Side-chain substitutions in a minibinder against a TusA family sulfurtransferase

The target is a sulfurtransferase TusA family protein from Sphingobium sp.

Target sequence: MTGVVPSSEDGTPVTVVDARGMRCPWPVLRAAKALREHQAVLIHTDDPRAEVELQALAQERAWAFTVRADGVFFVSRD

Starting minibinder: QIASMLNNKEKNRRIKEQIKEYIKIYRKISKIITTTTTTTTTTITTIITIAITILISAIRIYLDSPDALDDFDIDELEEEIAED

All structures here are computed, and every statement about binding comes from a prediction of the interface, not from a measurement.

The first step, Tyr26Leu/Arg60Tyr, is predicted to bind far worse than the starting design. The binder's Tyr26, in helix 1, lies against target Cys24 and Pro25 and hydrogen-bonds to Arg49 and Glu53, while its Arg60, in helix 2, forms a salt bridge with target Glu60. Leucine cannot supply those hydrogen bonds, and tyrosine lacks the charge. The variant cannot be placed reliably on the target, so its contacts are unknown.

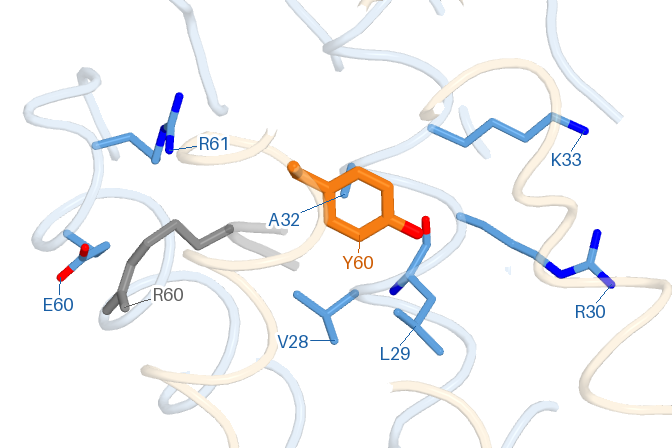
Arg60Tyr laid onto the earlier pose near target Lys33, Glu60 and Arg61, with the old side chain gray, the new one orange and target residues blue. These views use one predicted model apiece and draw its polar contacts as dashes; the discussion ignores those that don't recur across predictions.

With Ile56Asp/Leu77Lys, computed binding falls sharply and no dependable complex emerges. The binder's Ile56 rests on target Ala56, Leu57 and Glu60, and its Leu77, in helix 4, on target Trp26. Both become charged. Aspartate seems especially ill suited, since it would shed water beside a leucine and face another acid.

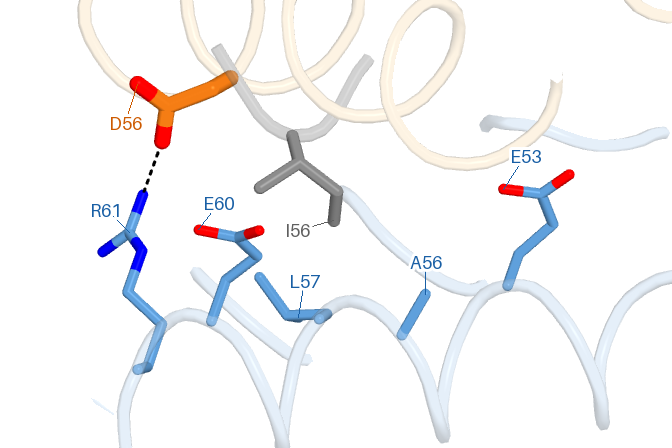
Ile56Asp with target Glu53, Ala56, Leu57, Glu60 and Arg61.

Leu63Asp/Glu78Gln brings a large predicted loss, again without a credible binding arrangement. The binder's Leu63 sits among target Ala32, Arg36, Arg61 and Trp63. The arginines might seem to invite an acid, but their long stems also offer nonpolar surface, which aspartate covers poorly. Glutamine meanwhile removes the charge that pairs the binder's Glu78 with target Arg30.

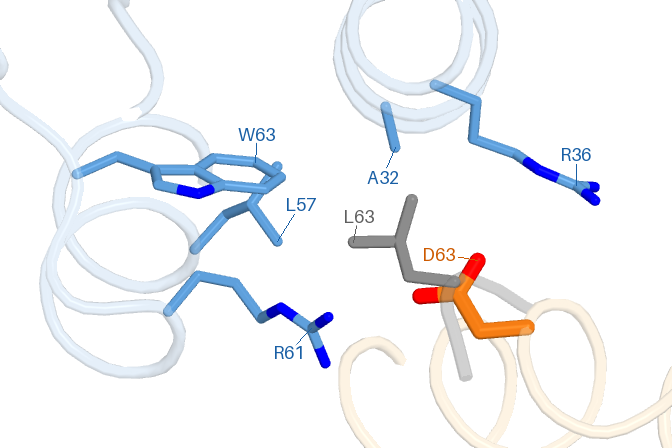
Leu63Asp with target Ala32, Arg36, Arg61 and Trp63.

The predicted effect of Leu55Met/Leu63Lys is strongly negative, and the binder's position is uncertain. Its Leu55 covers target Pro25, Val28, Leu29 and Glu53, a mostly nonpolar patch that methionine could plausibly also cover. Lysine at binder position 63 is the likelier problem, as it would put a positive charge between target Arg36 and Arg61.

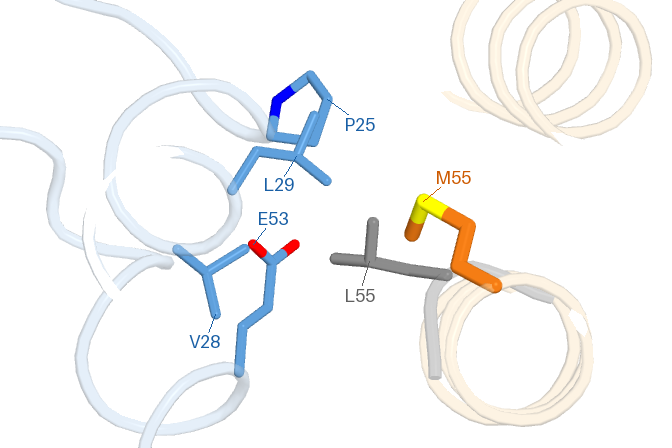
Leu55Met laid onto the earlier pose, with target Pro25, Val28, Leu29 and Glu53.

Leu55Thr/Leu63Asp is also predicted to bind much worse, with no trustworthy model of the complex. Threonine is shorter and more polar than leucine and may not span the patch around target Pro25. Still, every charged replacement of the binder's Leu63 has accompanied a large loss, so the threonine's own effect cannot be read.

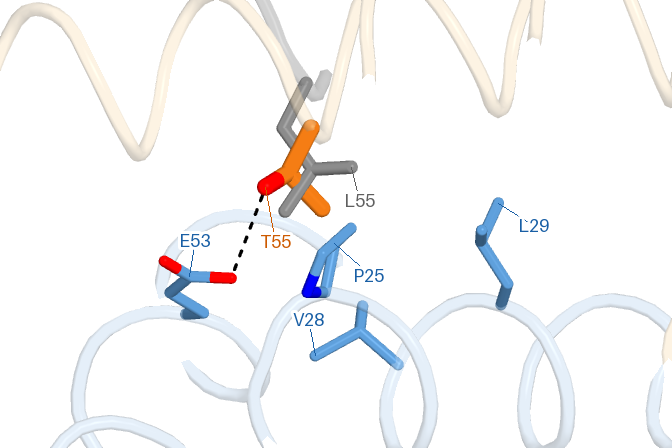
Leu55Thr with target Pro25, Val28, Leu29 and Glu53.

Computed binding goes down steeply for Lys­ine substitutions at two sites, Leu55Lys/Arg60Lys, and the variant finds no convincing placement. Lysine at binder position 60 keeps the charge that pairs with target Glu60. At position 55 it would bring a charge against target Pro25, Val28 and Leu29, probably the more costly change even with Glu53 nearby.

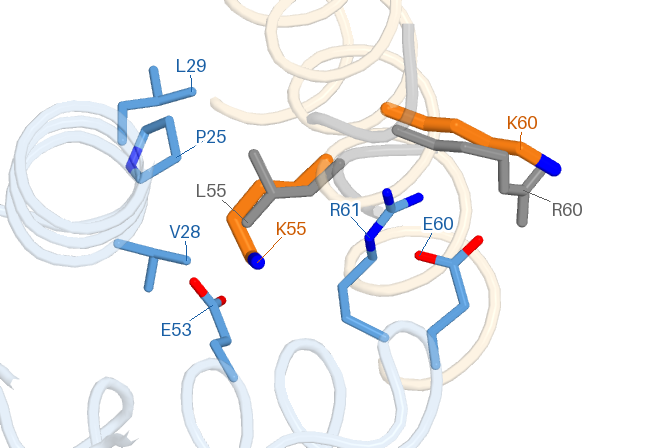
Leu55Lys/Arg60Lys with target Pro25, Val28, Leu29, Glu53, Glu60 and Arg61.

Ile59Leu/Tyr62Arg gives another large predicted loss and an unresolved binding mode. The binder's Ile59 fits against target Val28, Leu29 and Leu57, where leucine would keep the chemistry but alter the shape. Its Tyr62 lies along target Lys33 and Arg36, which would be expected to repel an arginine. Either substitution could contribute, and the starting design remains the current lead.

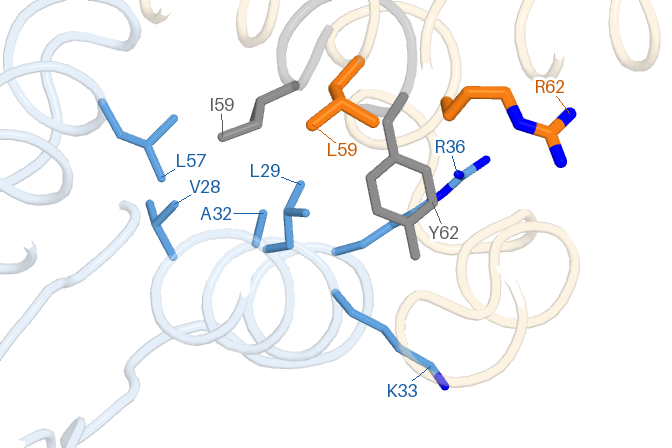
Ile59Leu/Tyr62Arg laid onto the earlier pose, with target Val28, Leu29, Lys33, Arg36 and Leu57.

Leu69Gly/Leu77Ala is predicted to bind better and becomes the current lead. Binder position 69, in helix 3, only grazes target Arg36 before and after, and Ala77 still touches target Trp26. Elsewhere the binder's Tyr62 reaches target Ala32 and its Asp70 forms a salt bridge with Arg36, while its Leu55 leaves Leu29. The smaller side chains may let neighbouring residues settle more favorably, though neither can be credited alone.

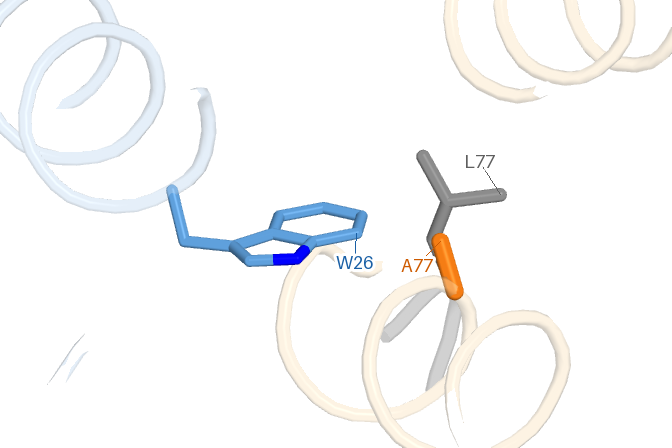
Leu77Ala with target Trp26.

Leu55Met/Glu78Ser leaves computed binding essentially unchanged and is not kept. Methionine retains the leucine's contacts with target Pro25, Val28 and Glu53. Serine stays against target Trp26 but gives up the salt bridge to Arg30, and some surrounding contacts rearrange. That bridge therefore appears dispensable, and the tolerance of methionine adds to the suspicion that the charges at binder position 63 caused the earlier losses.

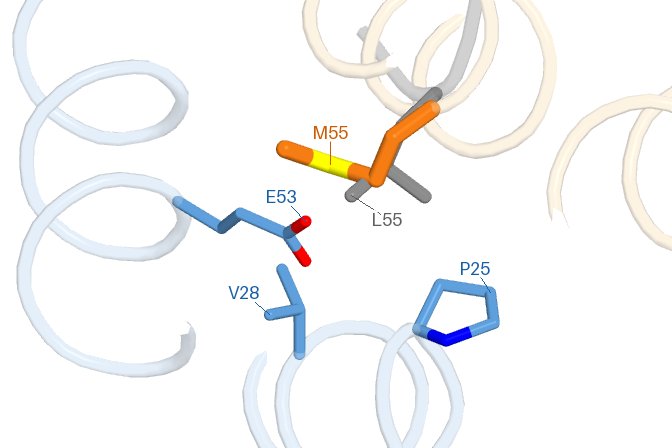
Leu55Met with target Pro25, Val28 and Glu53.

For Tyr26Ile/Pro66Asp the predicted effect is large and negative. Isoleucine keeps the tyrosine's contact with target Pro25 but loses Cys24 and the hydrogen bond to Glu53. The binder's Pro66 has a backbone hydrogen bond to target Arg36, whereas Asp66 makes no lasting contact. The binder shifts, and its Ile52 leaves target Val52. Both aliphatic replacements of Tyr26 accompany large losses, suggesting that the ring and hydroxyl matter, although neither is tested alone.

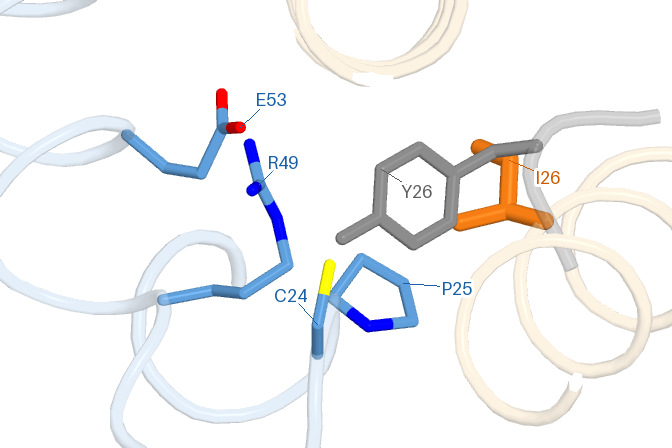
Tyr26Ile with target Cys24, Pro25, Arg49 and Glu53.

Ser30Gln/Glu78Trp is predicted to bind far worse than the current lead. Glutamine preserves the serine's hydrogen bond to target Arg49. Tryptophan touches target Trp26 without the salt bridge to Arg30, and the binder's Ile23, Tyr62 and Ile74 lose contact with target Leu29, Ala32 and Arg30, respectively. Since serine at position 78 is tolerated without that bridge, the bulk of tryptophan is the more plausible cause.

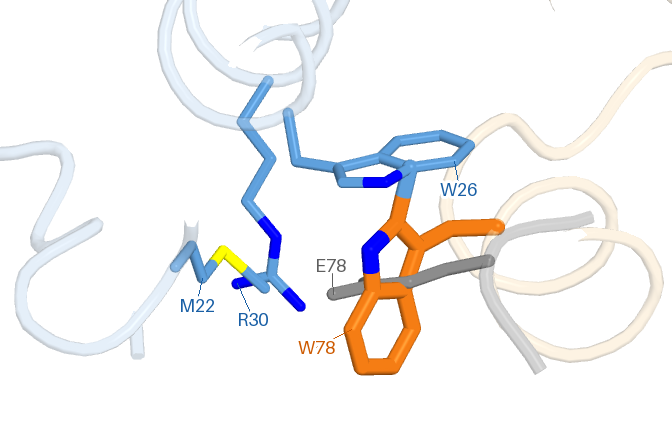
Glu78Trp with target Met22, Trp26 and Arg30.

Computed binding goes up with Thr34Arg/Ile47Leu, and both substitutions are carried forward. Neither original binder residue holds a persistent contact with the target, and Leu47 makes none either. Arg34, in helix 1, comes near the similarly charged target Arg23, while the binder's Ile59 loses touch with target Val28. These contacts do not explain the gain.

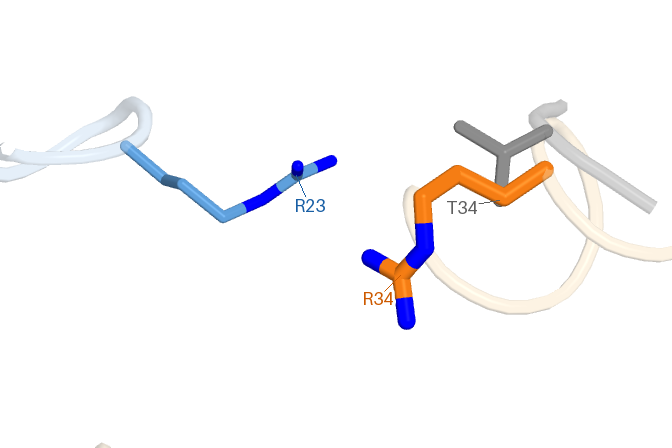
Thr34Arg with target Arg23.

Arg60Asp/Glu78Trp produces a large predicted loss. Aspartate exchanges the salt bridge with target Glu60 for bridges with Arg36 and Arg61, and tryptophan lies on target Met22 and Trp26 without pairing with Arg30. The binder moves, pulling its Tyr26 from target Cys24 and its Ile52 from Val52. The new bridges may come at the expense of the fit, but the tryptophan, already associated with a loss, could also be responsible.

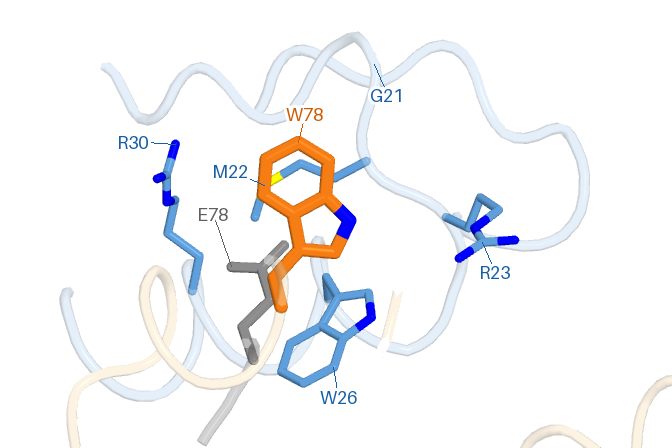
Glu78Trp with target Gly21, Met22, Arg23, Trp26 and Arg30.

With Ile59Tyr/Ile74Phe, predicted binding is much weaker. Tyrosine keeps target Leu29 but loses Leu57. The binder's Ile74 spans target Trp26, Leu29, Arg30 and Lys33, whereas phenylalanine keeps only Trp26 and meets Gly21 and Met22 instead. The binder's Leu55, Ile56 and Arg60 also lose contacts, which suggests that one or both rings fit poorly where the isoleucines sit.

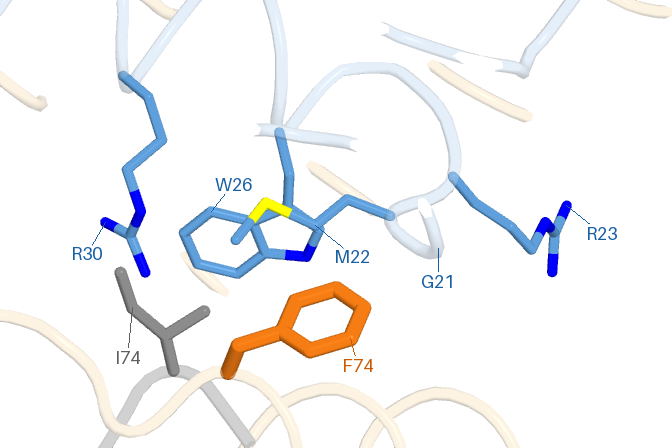
Ile74Phe with target Gly21, Met22, Arg23, Trp26 and Arg30, the old binder laid onto the new pose.

Arg60Gly/Ile81Met makes little difference to computed binding, and the current lead stands. Glycine abandons the salt bridge to target Glu60 and merely brushes Arg61. Methionine takes over the isoleucine's contact with target Trp26, and the binder's Ile59 regains target Val28. Unless these changes compensate for it, the bridge contributes little, and its removal is unlikely to explain the other losses involving position 60.

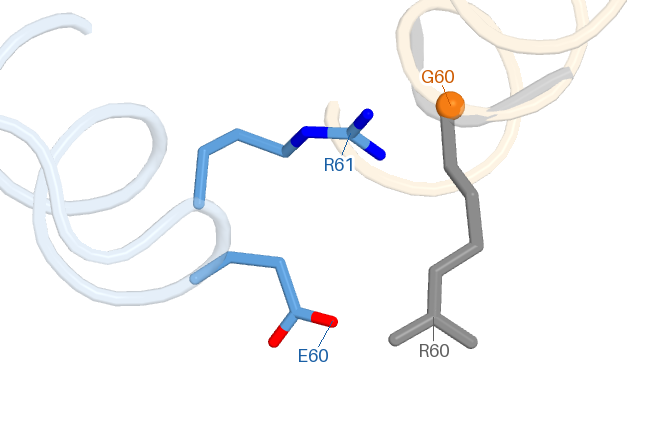
Arg60Gly with target Glu60 and Arg61.

The predicted effect of Arg60Glu/Gly69Gln is strongly negative. Glutamate pairs with target Arg61 in place of Glu60, and glutamine loses the glycine's faint contact with target Arg36. The binder shifts, its Ile52 leaving target Val52 and its Leu55 leaving Val28 and Glu53. Both acids at position 60 thus accompany a displaced binder, perhaps because they draw helix 2 toward the target's arginines, although the glutamine may contribute here.

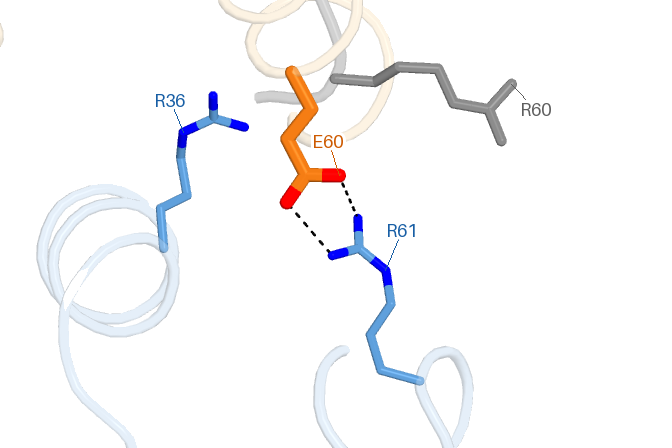
Arg60Glu with target Arg36 and Arg61, the old binder laid onto the new pose.

Ser30Arg/Asp67Glu yields a predicted gain and becomes the current lead. The binder's Ser30 hydrogen-bonds to target Arg49, whereas arginine lies alongside that residue, despite their shared charge, and forms a salt bridge with target Glu53. Binder position 67 has no stable contact in either form, and the binder's Ile59 recovers target Val28. The new bridge is a plausible source of the gain, though it is not isolated.

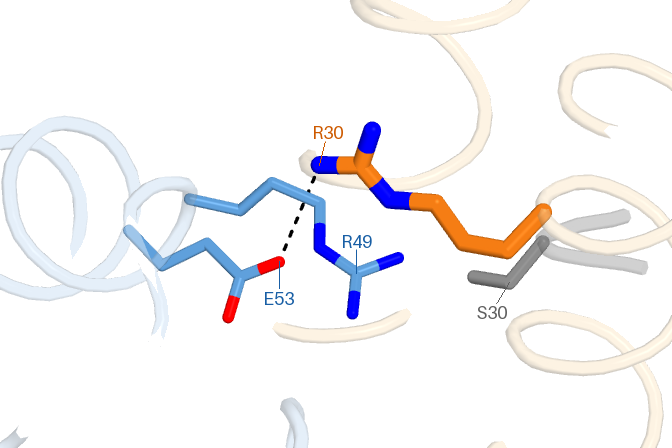
Ser30Arg with target Arg49 and Glu53.

This design, carrying Ser30Arg/Thr34Arg/Ile47Leu/Asp67Glu/Leu69Gly/Leu77Ala, is the best overall. Its interface is modelled with confidence, and it is predicted to bind far better than the starting design.

Final minibinder: QIASMLNNKEKNRRIKEQIKEYIKIYRKIRKIIRTTTTTTTTTITTLITIAITILISAIRIYLDSPEAGDDFDIDEAEEEIAED

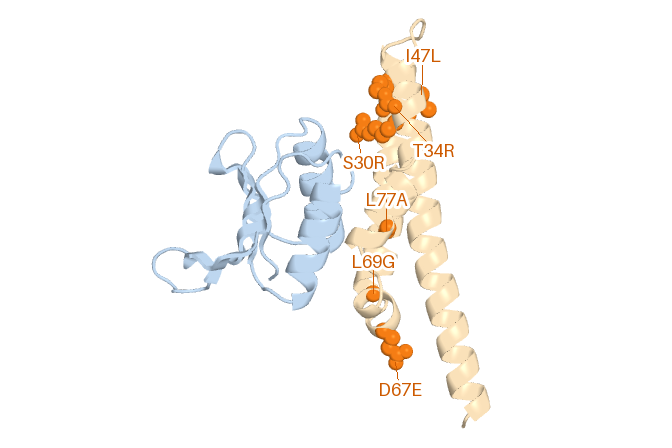
The final complex, with the target pale blue, the binder pale orange and the side chains that differ from the start shown as orange spheres.

The predictions favor a binder whose helix 2 presents aliphatic side chains to the target's nonpolar surface: Ile52 on Val52, Leu55 or methionine on Pro25, Ile56 on Ala56 and Leu57, Ile59 on Val28, Leu29 and Leu57, and Leu63 among Ala32, Arg36, Arg61 and Trp63. Helix 4 covers target Trp26 with Ile74, Ala77, Glu78 and Ile81, where modest side chains appear sufficient. The binder's tyrosines are worth retaining, Tyr26 against target Pro25 and Glu53, and Tyr62 along target Lys33 and Arg36.

Around this core, the favored design pairs binder Arg30 with target Glu53, and binder Asp64, Asp70 and Asp75 with target Arg61, Arg36 and Arg30, respectively. The salt bridges from binder positions 60 and 78 appear optional. The predictions disfavor charges at binder positions 55, 56 and 63, acids at 60, arginine at 62, and large rings at 59, 74 and 78. Because every step changes two residues, these preferences are inferences, firmest where a pattern recurs.